A binder for the Knr4/Smi1-like domain-containing protein of Filimonas zeae faces a mixed surface. The site spans helices and a neighbouring strand, and its nonpolar and aromatic side chains lie among charged and polar groups that need either water or a partner.

The target sequence: MSNYKYMKFLLEYKEYAGIDDTISDAELVKLEAKWGVQFPVAYREVFMILGKHYAFEIGGENSYSYPDFGGMRNEAKEIVAVAGVDIQVGRNDFVFCCTEDIEAFWFLKLNKGDNPPVYFFQNGNEDYTMVASSFSAFVKMQSWYQYFLKTKDRG

The starting design, a helical minibinder of 86 residues: MYLYVVIKVLQMLIDFIKNKNLKELLKELKEKGKVDKEILEKFIKELEEVKEEYKDDEDIAELAQDLIDSLKIVIKNIDKYNKKSN

Predicted structure:
């Protein structure tokens, strides 16, 4: 059986959604080499379970996930520049979702462990904030609980 | 934006367990049109009671705890969600 450490709850969703085209470890290694990053374990697990289907609904039509890491990073830098705030999108800031609609992005810090907190910046704010204590908590709230509450029997 | 997700999940939980107190708090939040610490602390208090009520339903108890944790994070960042224009 799979030994997913952080995202095991997604296996139920994968089965429900009929997802059968996932991303191999070899493909993830290629992406890491292409972008010069090492993905946190929790992030890798999302792709290995959900593949390219893990587009999370974050306020509607959001740009996220696979495989546009470079584009999202550049968009995040532009958002910060327009906002005029003293925030650096540095080497450890892994942007996994951007949206032009509200001029915002969500990111992980690659030096904060295998299941790192999720941070958020939106134009109009003075600084970024932590919005989830771990990436798995973020994914759970964003995706899993909504699926769970829709599919569990109601009284 | 993460607040929006938390509120959506909270609304879905309220509808699922049919909790009157949480439902009234959600109505109060929507009528105010802004998020303040006092309302969020009331949500946390009611969710602690839900967690105890549903302690034998591990999934619901865990969801209640995860909502509590998320609301505590929102409280720490409250000024970012209610920007003042003066």
């Amino acid at each position: 059986m799979s030994n997913y450490k952080y995202m095991k709850f997604l296996l139920e969703y994968k089965e429900y959604a009929g997802i059968d085209d996932t991303i191999s470890d070899a493909e993830l290694v290629k992406l890491e080499a292409k972008w010069g990053v090492q993905f946190p374990v929790a992030y890798r697990e999302v792709f290995m379970i959900l593949g390219k289907h893990y587009a999370f609904e974050i306020g509607g039509e959001n740009s996220y996930s696979y495989p546009d890491f470079g584009g999202m990073r550049n968009e995040a830098k532009e958002i910060v520049a327009v906002a005029g705030v003293d925030i650096q999108v540095g080497r450890n800031d892994f942007v996994f979702c951007c949206t032009e609609d509200i001029e915002a992005f969500w990111f992980l810090k690659l030096n904060k462990g295998d299941n790192p907190p999720v941070y958020f910046f939106q134009n109009g704010n003075e600084d970024y904030t932590m919005v989830a204590s771990s990436f798995s908590a973020f994914v759970k709230m964003q995706s899993w609980y909504q699926y769970f509450l829709k599919t569990k029997d109601r009284g | 934006m993460y607040l929006y997700v938390v509120i959506k999940v909270l609304q879905m939980l309220i509808d699922f367990i049919k909790n009157k107190n949480l439902k009234e708090l959600l109505k109060e939040l929507k009528e105010k049109g802004k998020v303040d610490k006092e309302i969020l602390e009331k949500f946390i208090k009611e969710l602690e009671e839900v967690k105890e009520e549903y302690k034998d339903d591990e999934d619901i108890a865990e969801l209640a705890q995860d909502l509590i944790d998320s609301l505590k994070i929102v409280i720490k960042n409250i000024d970012k969600y209610n920007k003042k224009s003066n």

Every structure and outcome here comes from computational prediction, not from measurement. Each candidate is compared with the best design so far, called the parent sequence.

Problem: What does Y2W/L63F/I73H do to predicted affinity?

Solution: It lowers it sharply. In the parent sequence, binder Tyr2 nestles against target Val131, Ala132, Phe138 and Met141, Leu63 against target Tyr145 and Leu149, and Ile73 against the strand. The candidate cannot be placed reliably. Larger rings or a polar histidine may disturb this packing, but no single change can be blamed.

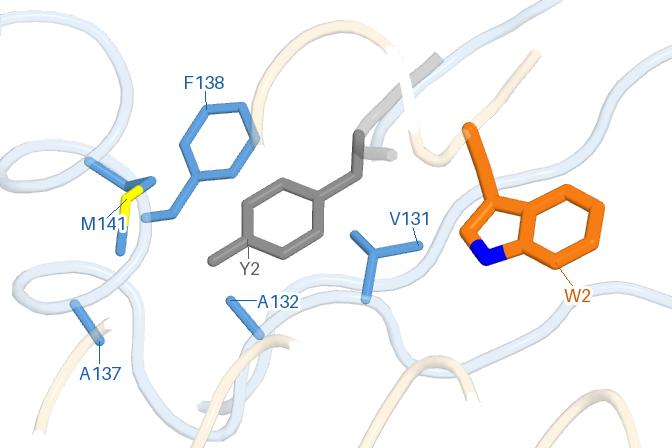
Y2W, overlaid on the parent's pose, with the old side chain gray, the new one orange and target residues, including Val131, Phe138 and Met141, blue. Dashes in these pictures mark polar contacts in a single prediction; the text follows the consensus of the predictions, so the two can differ.

Problem: Is K8L/N77Y/K80R predicted to hold the target more tightly?

Solution: Seemingly not; its grip loosens greatly. Leucine cannot keep binder Lys8's salt bridge to target Glu57. Binder Asn77 and Lys80 originally rest on target Thr129, with Asn77 hydrogen-bonding to the target's Met130 backbone. Bulkier replacements may fit poorly there, though their positions are uncertain.

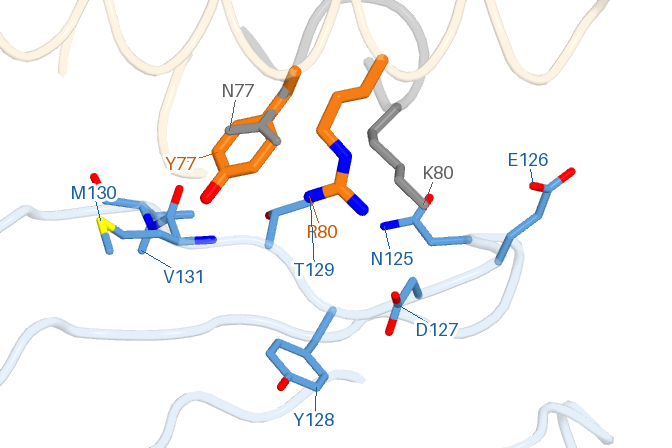
N77Y/K80R, overlaid on the parent's pose, near target Thr129 and Met130.

Problem: Is predicted binding preserved in L13Y/F16R/L63A?

Solution: No, it is greatly reduced. Binder Leu13, Phe16 and Leu63 all gather around target Leu149 in the parent. Adding polar groups while shortening residue 63 plausibly dismantles this nonpolar cluster, and no dependable arrangement emerges.

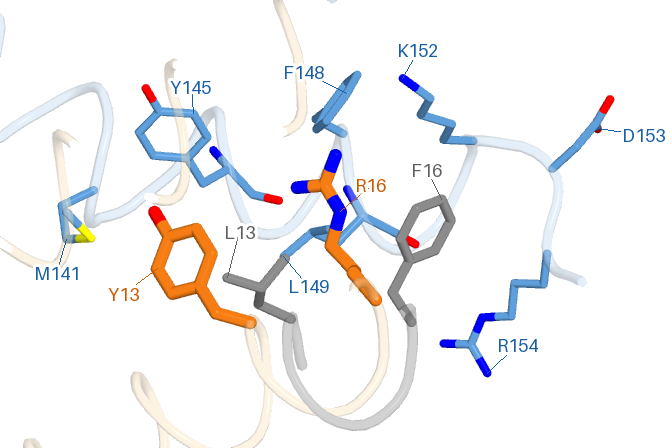
L13Y/F16R, overlaid on the parent's pose, near target Leu149, Lys152 and Asp153.

Problem: What does L13Q/E62A/L63F do to modelled affinity?

Solution: It lowers it steeply. Alanine removes binder Glu62's salt bridge with target Lys140, while the other changes alter two leucines touching target Leu149. Either disturbance could matter; the model offers no trustworthy complex to inspect.

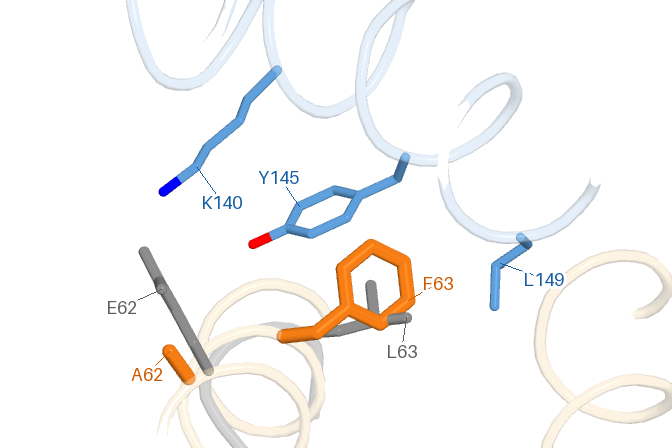
E62A/L63F, overlaid on the parent's pose, near target Lys140, Tyr145 and Leu149.

Problem: Is K8L/D66E/I73V expected to grip more tightly?

Solution: Seemingly not; it is much looser, with no settled placement. Binder Asp66, on helix 4, originally pairs with target Lys140 and hydrogen-bonds to target Tyr145. Glutamate keeps the charge but reaches farther, which may spoil that geometry. Losing binder Lys8's charge or shortening Ile73 could also contribute.

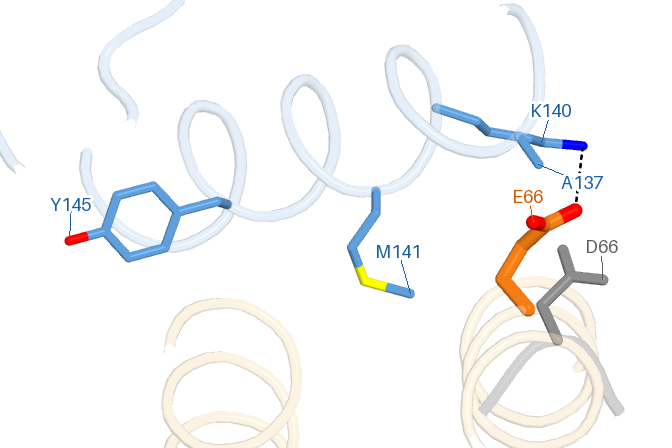
D66E beside target Lys140, Met141 and Tyr145.

Problem: Is computed binding preserved in K83T?

Solution: Yes, essentially. Binder Lys83, late in helix 4, only grazes target Glu126, and threonine makes no lasting contact, so there is probably little to lose. The change is not kept.

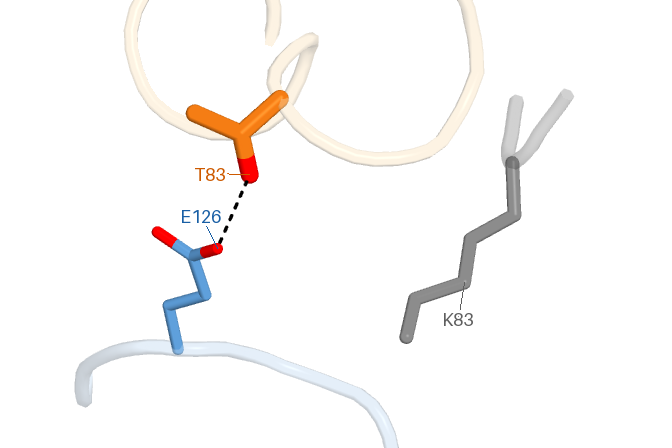
K83T near target Glu126, with the old binder overlaid on the new pose.

Problem: What does K8I do to predicted affinity?

Solution: Nothing meaningful; it holds steady. Binder residue 8, on helix 1, trades polar bonds with target Glu57 and Gln146 for packing against target Tyr145. Binder Asp59 also gains a salt bridge to target Lys152, while Asn77 leaves target Thr129. Gains and losses may cancel, and the parent sequence stays.

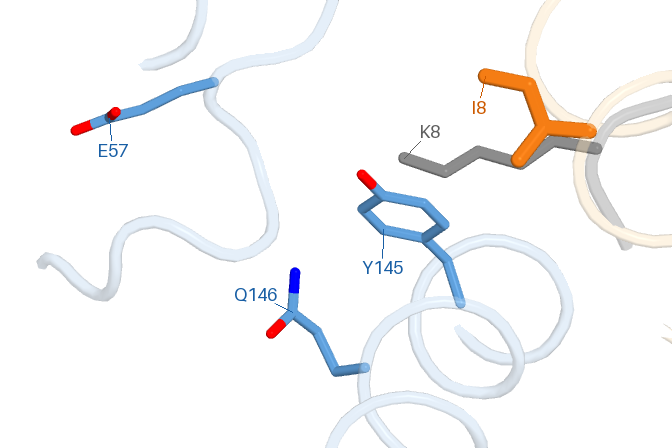
K8I among target Glu57, Tyr145 and Gln146.

Problem: Does D66F hold on more tightly in the model?

Solution: Seemingly not; its grip weakens drastically. Phenylalanine can reproduce neither binder Asp66's salt bridge to target Lys140 nor its hydrogen bond to target Tyr145. The candidate's placement is unresolved, but this lone change suggests that a compact, charged side chain suits the spot.

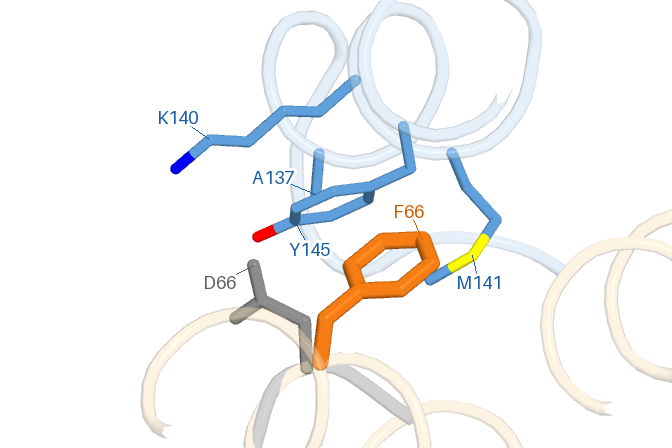
D66F, overlaid on the parent's pose, near target Lys140 and Tyr145.

Problem: Is predicted binding preserved in V5I/M12L/I14A?

Solution: Preserved and improved. On binder helix 1, Ile5 keeps valine's contacts with target Met141 and Gln142 and adds Tyr145. Binder Leu12 keeps target Leu149 and exchanges Gln146 for Tyr145 and Phe148. Binder residue 14 has no lasting contact either way, and Asn77 lets go of the strand. Better packing against the aromatic rings may explain the gain, though no change is isolated. All three enter the parent sequence.

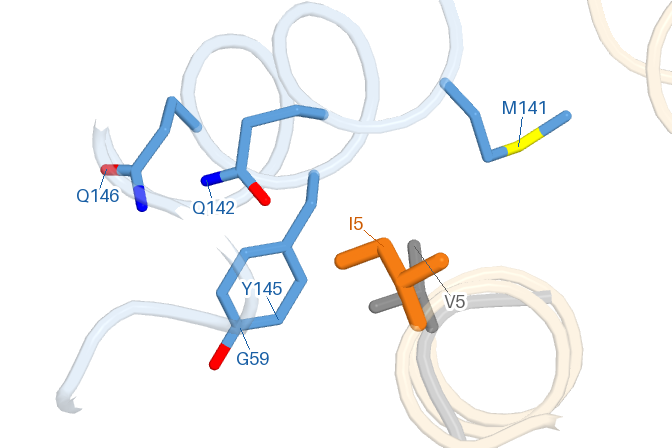
V5I beside target Met141, Gln142 and Tyr145.

Problem: What does Y81F do to computed affinity?

Solution: Nothing meaningful. Binder residue 81 loses its hydrogen bond to the target's Met130 backbone, but its ring still lies against target Thr129 and Val131. The hydroxyl appears dispensable, perhaps because water serves as well. The parent keeps tyrosine.

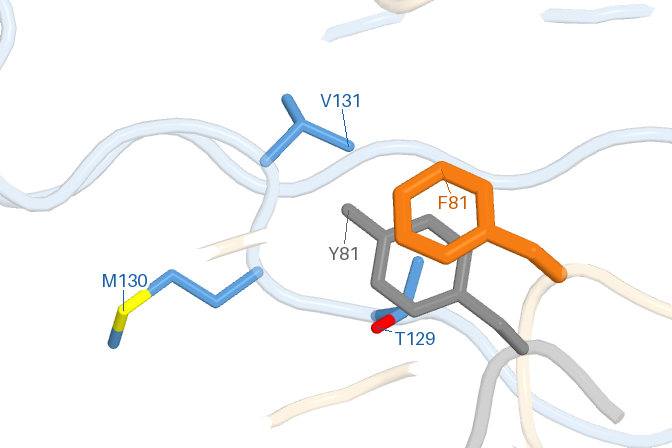
Y81F beside target Thr129, Met130 and Val131.

Problem: Is V9Y predicted to hold the target more tightly?

Solution: Seemingly not; its hold is far weaker. Binder Val9 fits against target Met141 and Tyr145, in the middle of the interface. Tyrosine is probably too large for that space, though no reliable complex is available to confirm a clash.

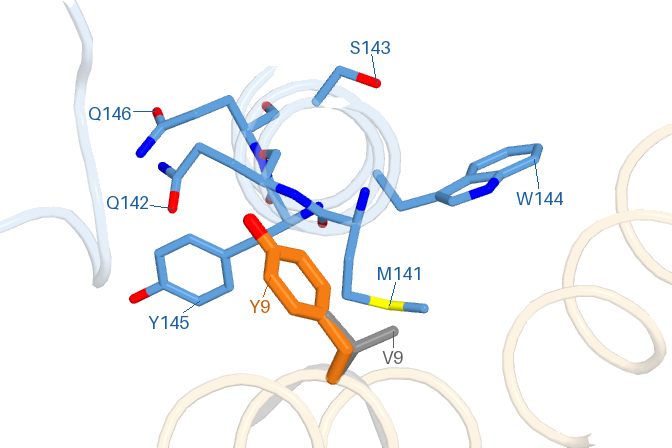
V9Y, overlaid on the parent's pose, near target Met141 and Tyr145.

Problem: Is modelled binding preserved in K8I/I73A/K83R?

Solution: No, it falls a long way. Binder Ile73 covers target Val131, Ala132 and Ser133, whereas alanine merely brushes Ser133. Binder Ile8 still touches target Tyr145 but lacks lysine's hydrogen bond, Arg83 finds no stable partner, and Lys80 leaves target Thr129. Since single changes at 8 and 83 were tolerated in the earlier parent, lost strand coverage is the likeliest cause.

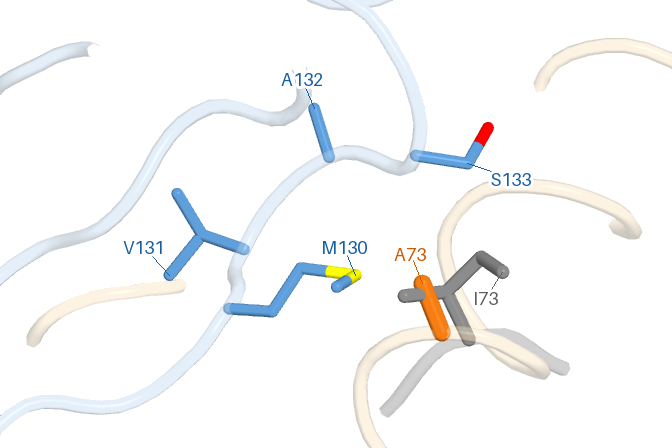
I73A beside target Val131, Ala132 and Ser133.

Problem: What does M1F/Y2F/L13N do to expected affinity?

Solution: It lowers it severely, leaving the binder's position uncertain. In this parent, binder Tyr2 lies against target Trp106, Phe120 and Val131, while binder Met1 and Leu13 only skim the target. These contacts do not readily explain so large a loss; asparagine's poor fit in helices may contribute.

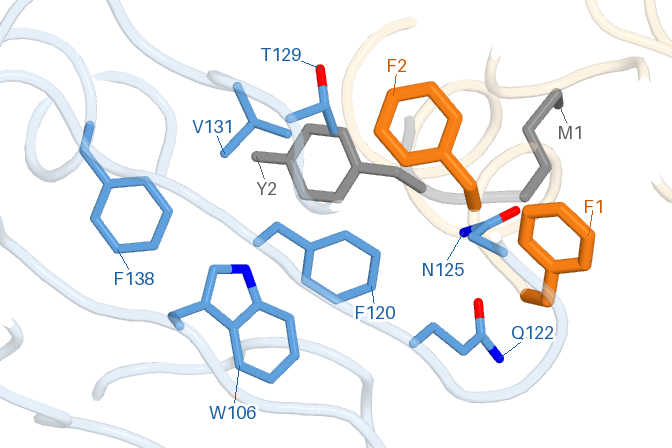
M1F/Y2F near target Trp106, Phe120, Gln122 and Val131.

Problem: Does I73Y grip more tightly in the prediction?

Solution: Seemingly yes. Binder Tyr73 keeps isoleucine's contacts with target Val131, Ala132 and Ser133 and extends to Met130, suggesting that a broad ring covers the strand better. The binder also shifts: its Ile5 reaches target Glu57 and Ile58, its Lys8 pairs with Glu57, and its Lys8, Val9 and Leu12 leave target Tyr145. This candidate becomes the parent sequence.

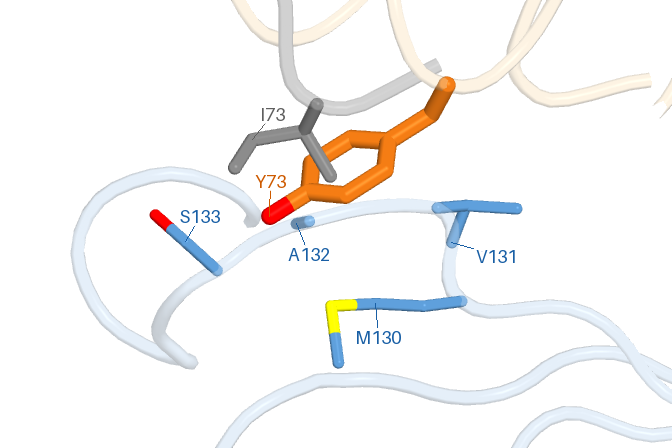
I73Y beside target Met130, Val131, Ala132 and Ser133.

Problem: Is predicted binding preserved in K8Q?

Solution: No, it is much reduced. Binder Gln8 rests on target Tyr145 instead of forming a salt bridge with Glu57. The binder moves, drawing its Ile5 off target Glu57 and Ile58 and bringing its Asp59 near the like-charged target Glu12. Given that K8I was tolerated earlier, the lysine's value seems to depend on the surrounding design or on its replacement.

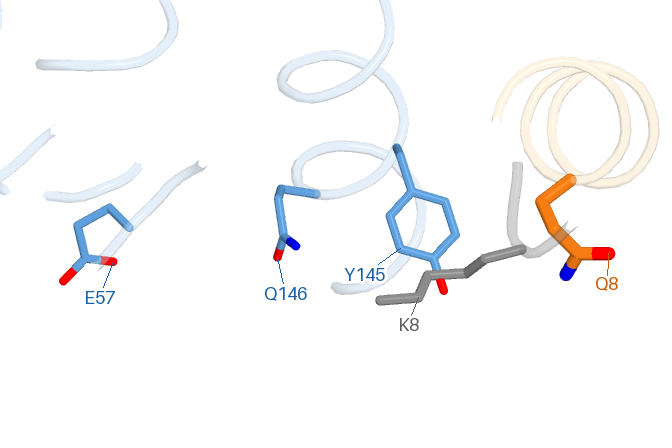
K8Q among target Glu57, Tyr145 and Gln146.

Problem: What does D66E/Y73I/K84M do to modelled affinity?

Solution: It lowers it greatly. Binder Glu66 trades aspartate's hold on target Tyr145 for bonds to Lys140 and Trp144. Binder Ile73 loses target Met130, and Met84 gives up lysine's contacts with target Glu126 and the Gly124 backbone. Binder Lys8's salt bridge also breaks. Undoing I73Y probably accounts for part of the loss.

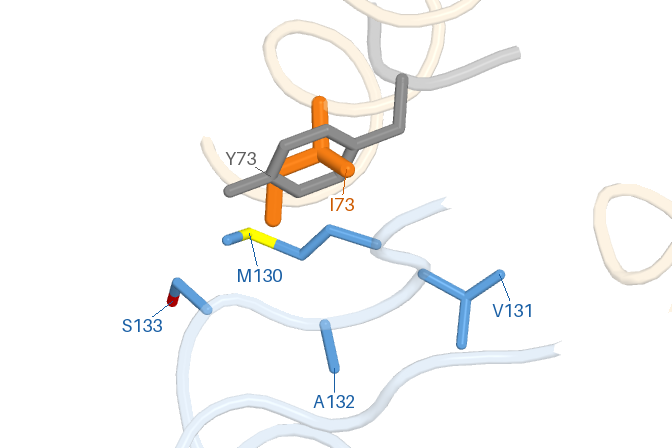
Y73I beside target Met130, Val131, Ala132 and Ser133.

The best design carries V5I/M12L/I14A/I73Y. Its interface is modelled with confidence, and it is predicted to bind far better than the starting design.

Its sequence: MYLYIVIKVLQLLADFIKNKNLKELLKELKEKGKVDKEILEKFIKELEEVKEEYKDDEDIAELAQDLIDSLKYVIKNIDKYNKKSN

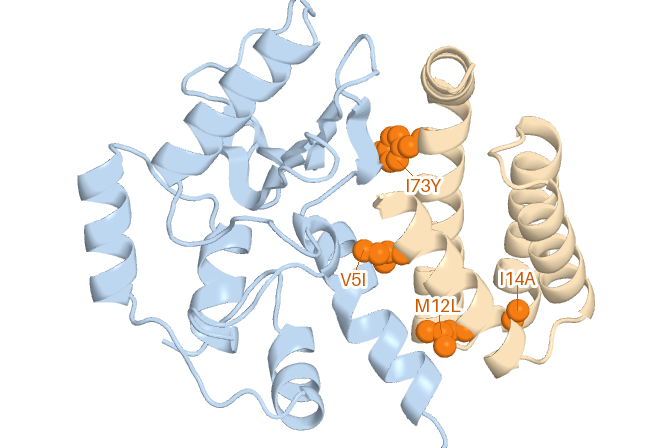
The final complex, with the target pale blue, the binder pale orange and the side chains of V5I/M12L/I14A/I73Y as orange spheres.

The predictions favor a binder that covers both the target's helical patch and its strand. Aliphatic side chains at binder positions 5, 9, 12, 13, 63 and 67 cover the region around target Met141, Tyr145 and Leu149, flanked by the binder's aromatic Tyr2 and Phe16. Along the strand, tyrosine is preferred to isoleucine at binder position 73. Polar partners complete the fit: binder Lys8 for target Glu57, Glu62 for target Lys140, and Asp66 for target Tyr145.

Single changes argue against tyrosine at binder position 9, phenylalanine at 66 and, in the final design, glutamine at 8. Combined changes suggest, less firmly, avoiding a smaller side chain at 73 or polar groups in the cluster around target Leu149.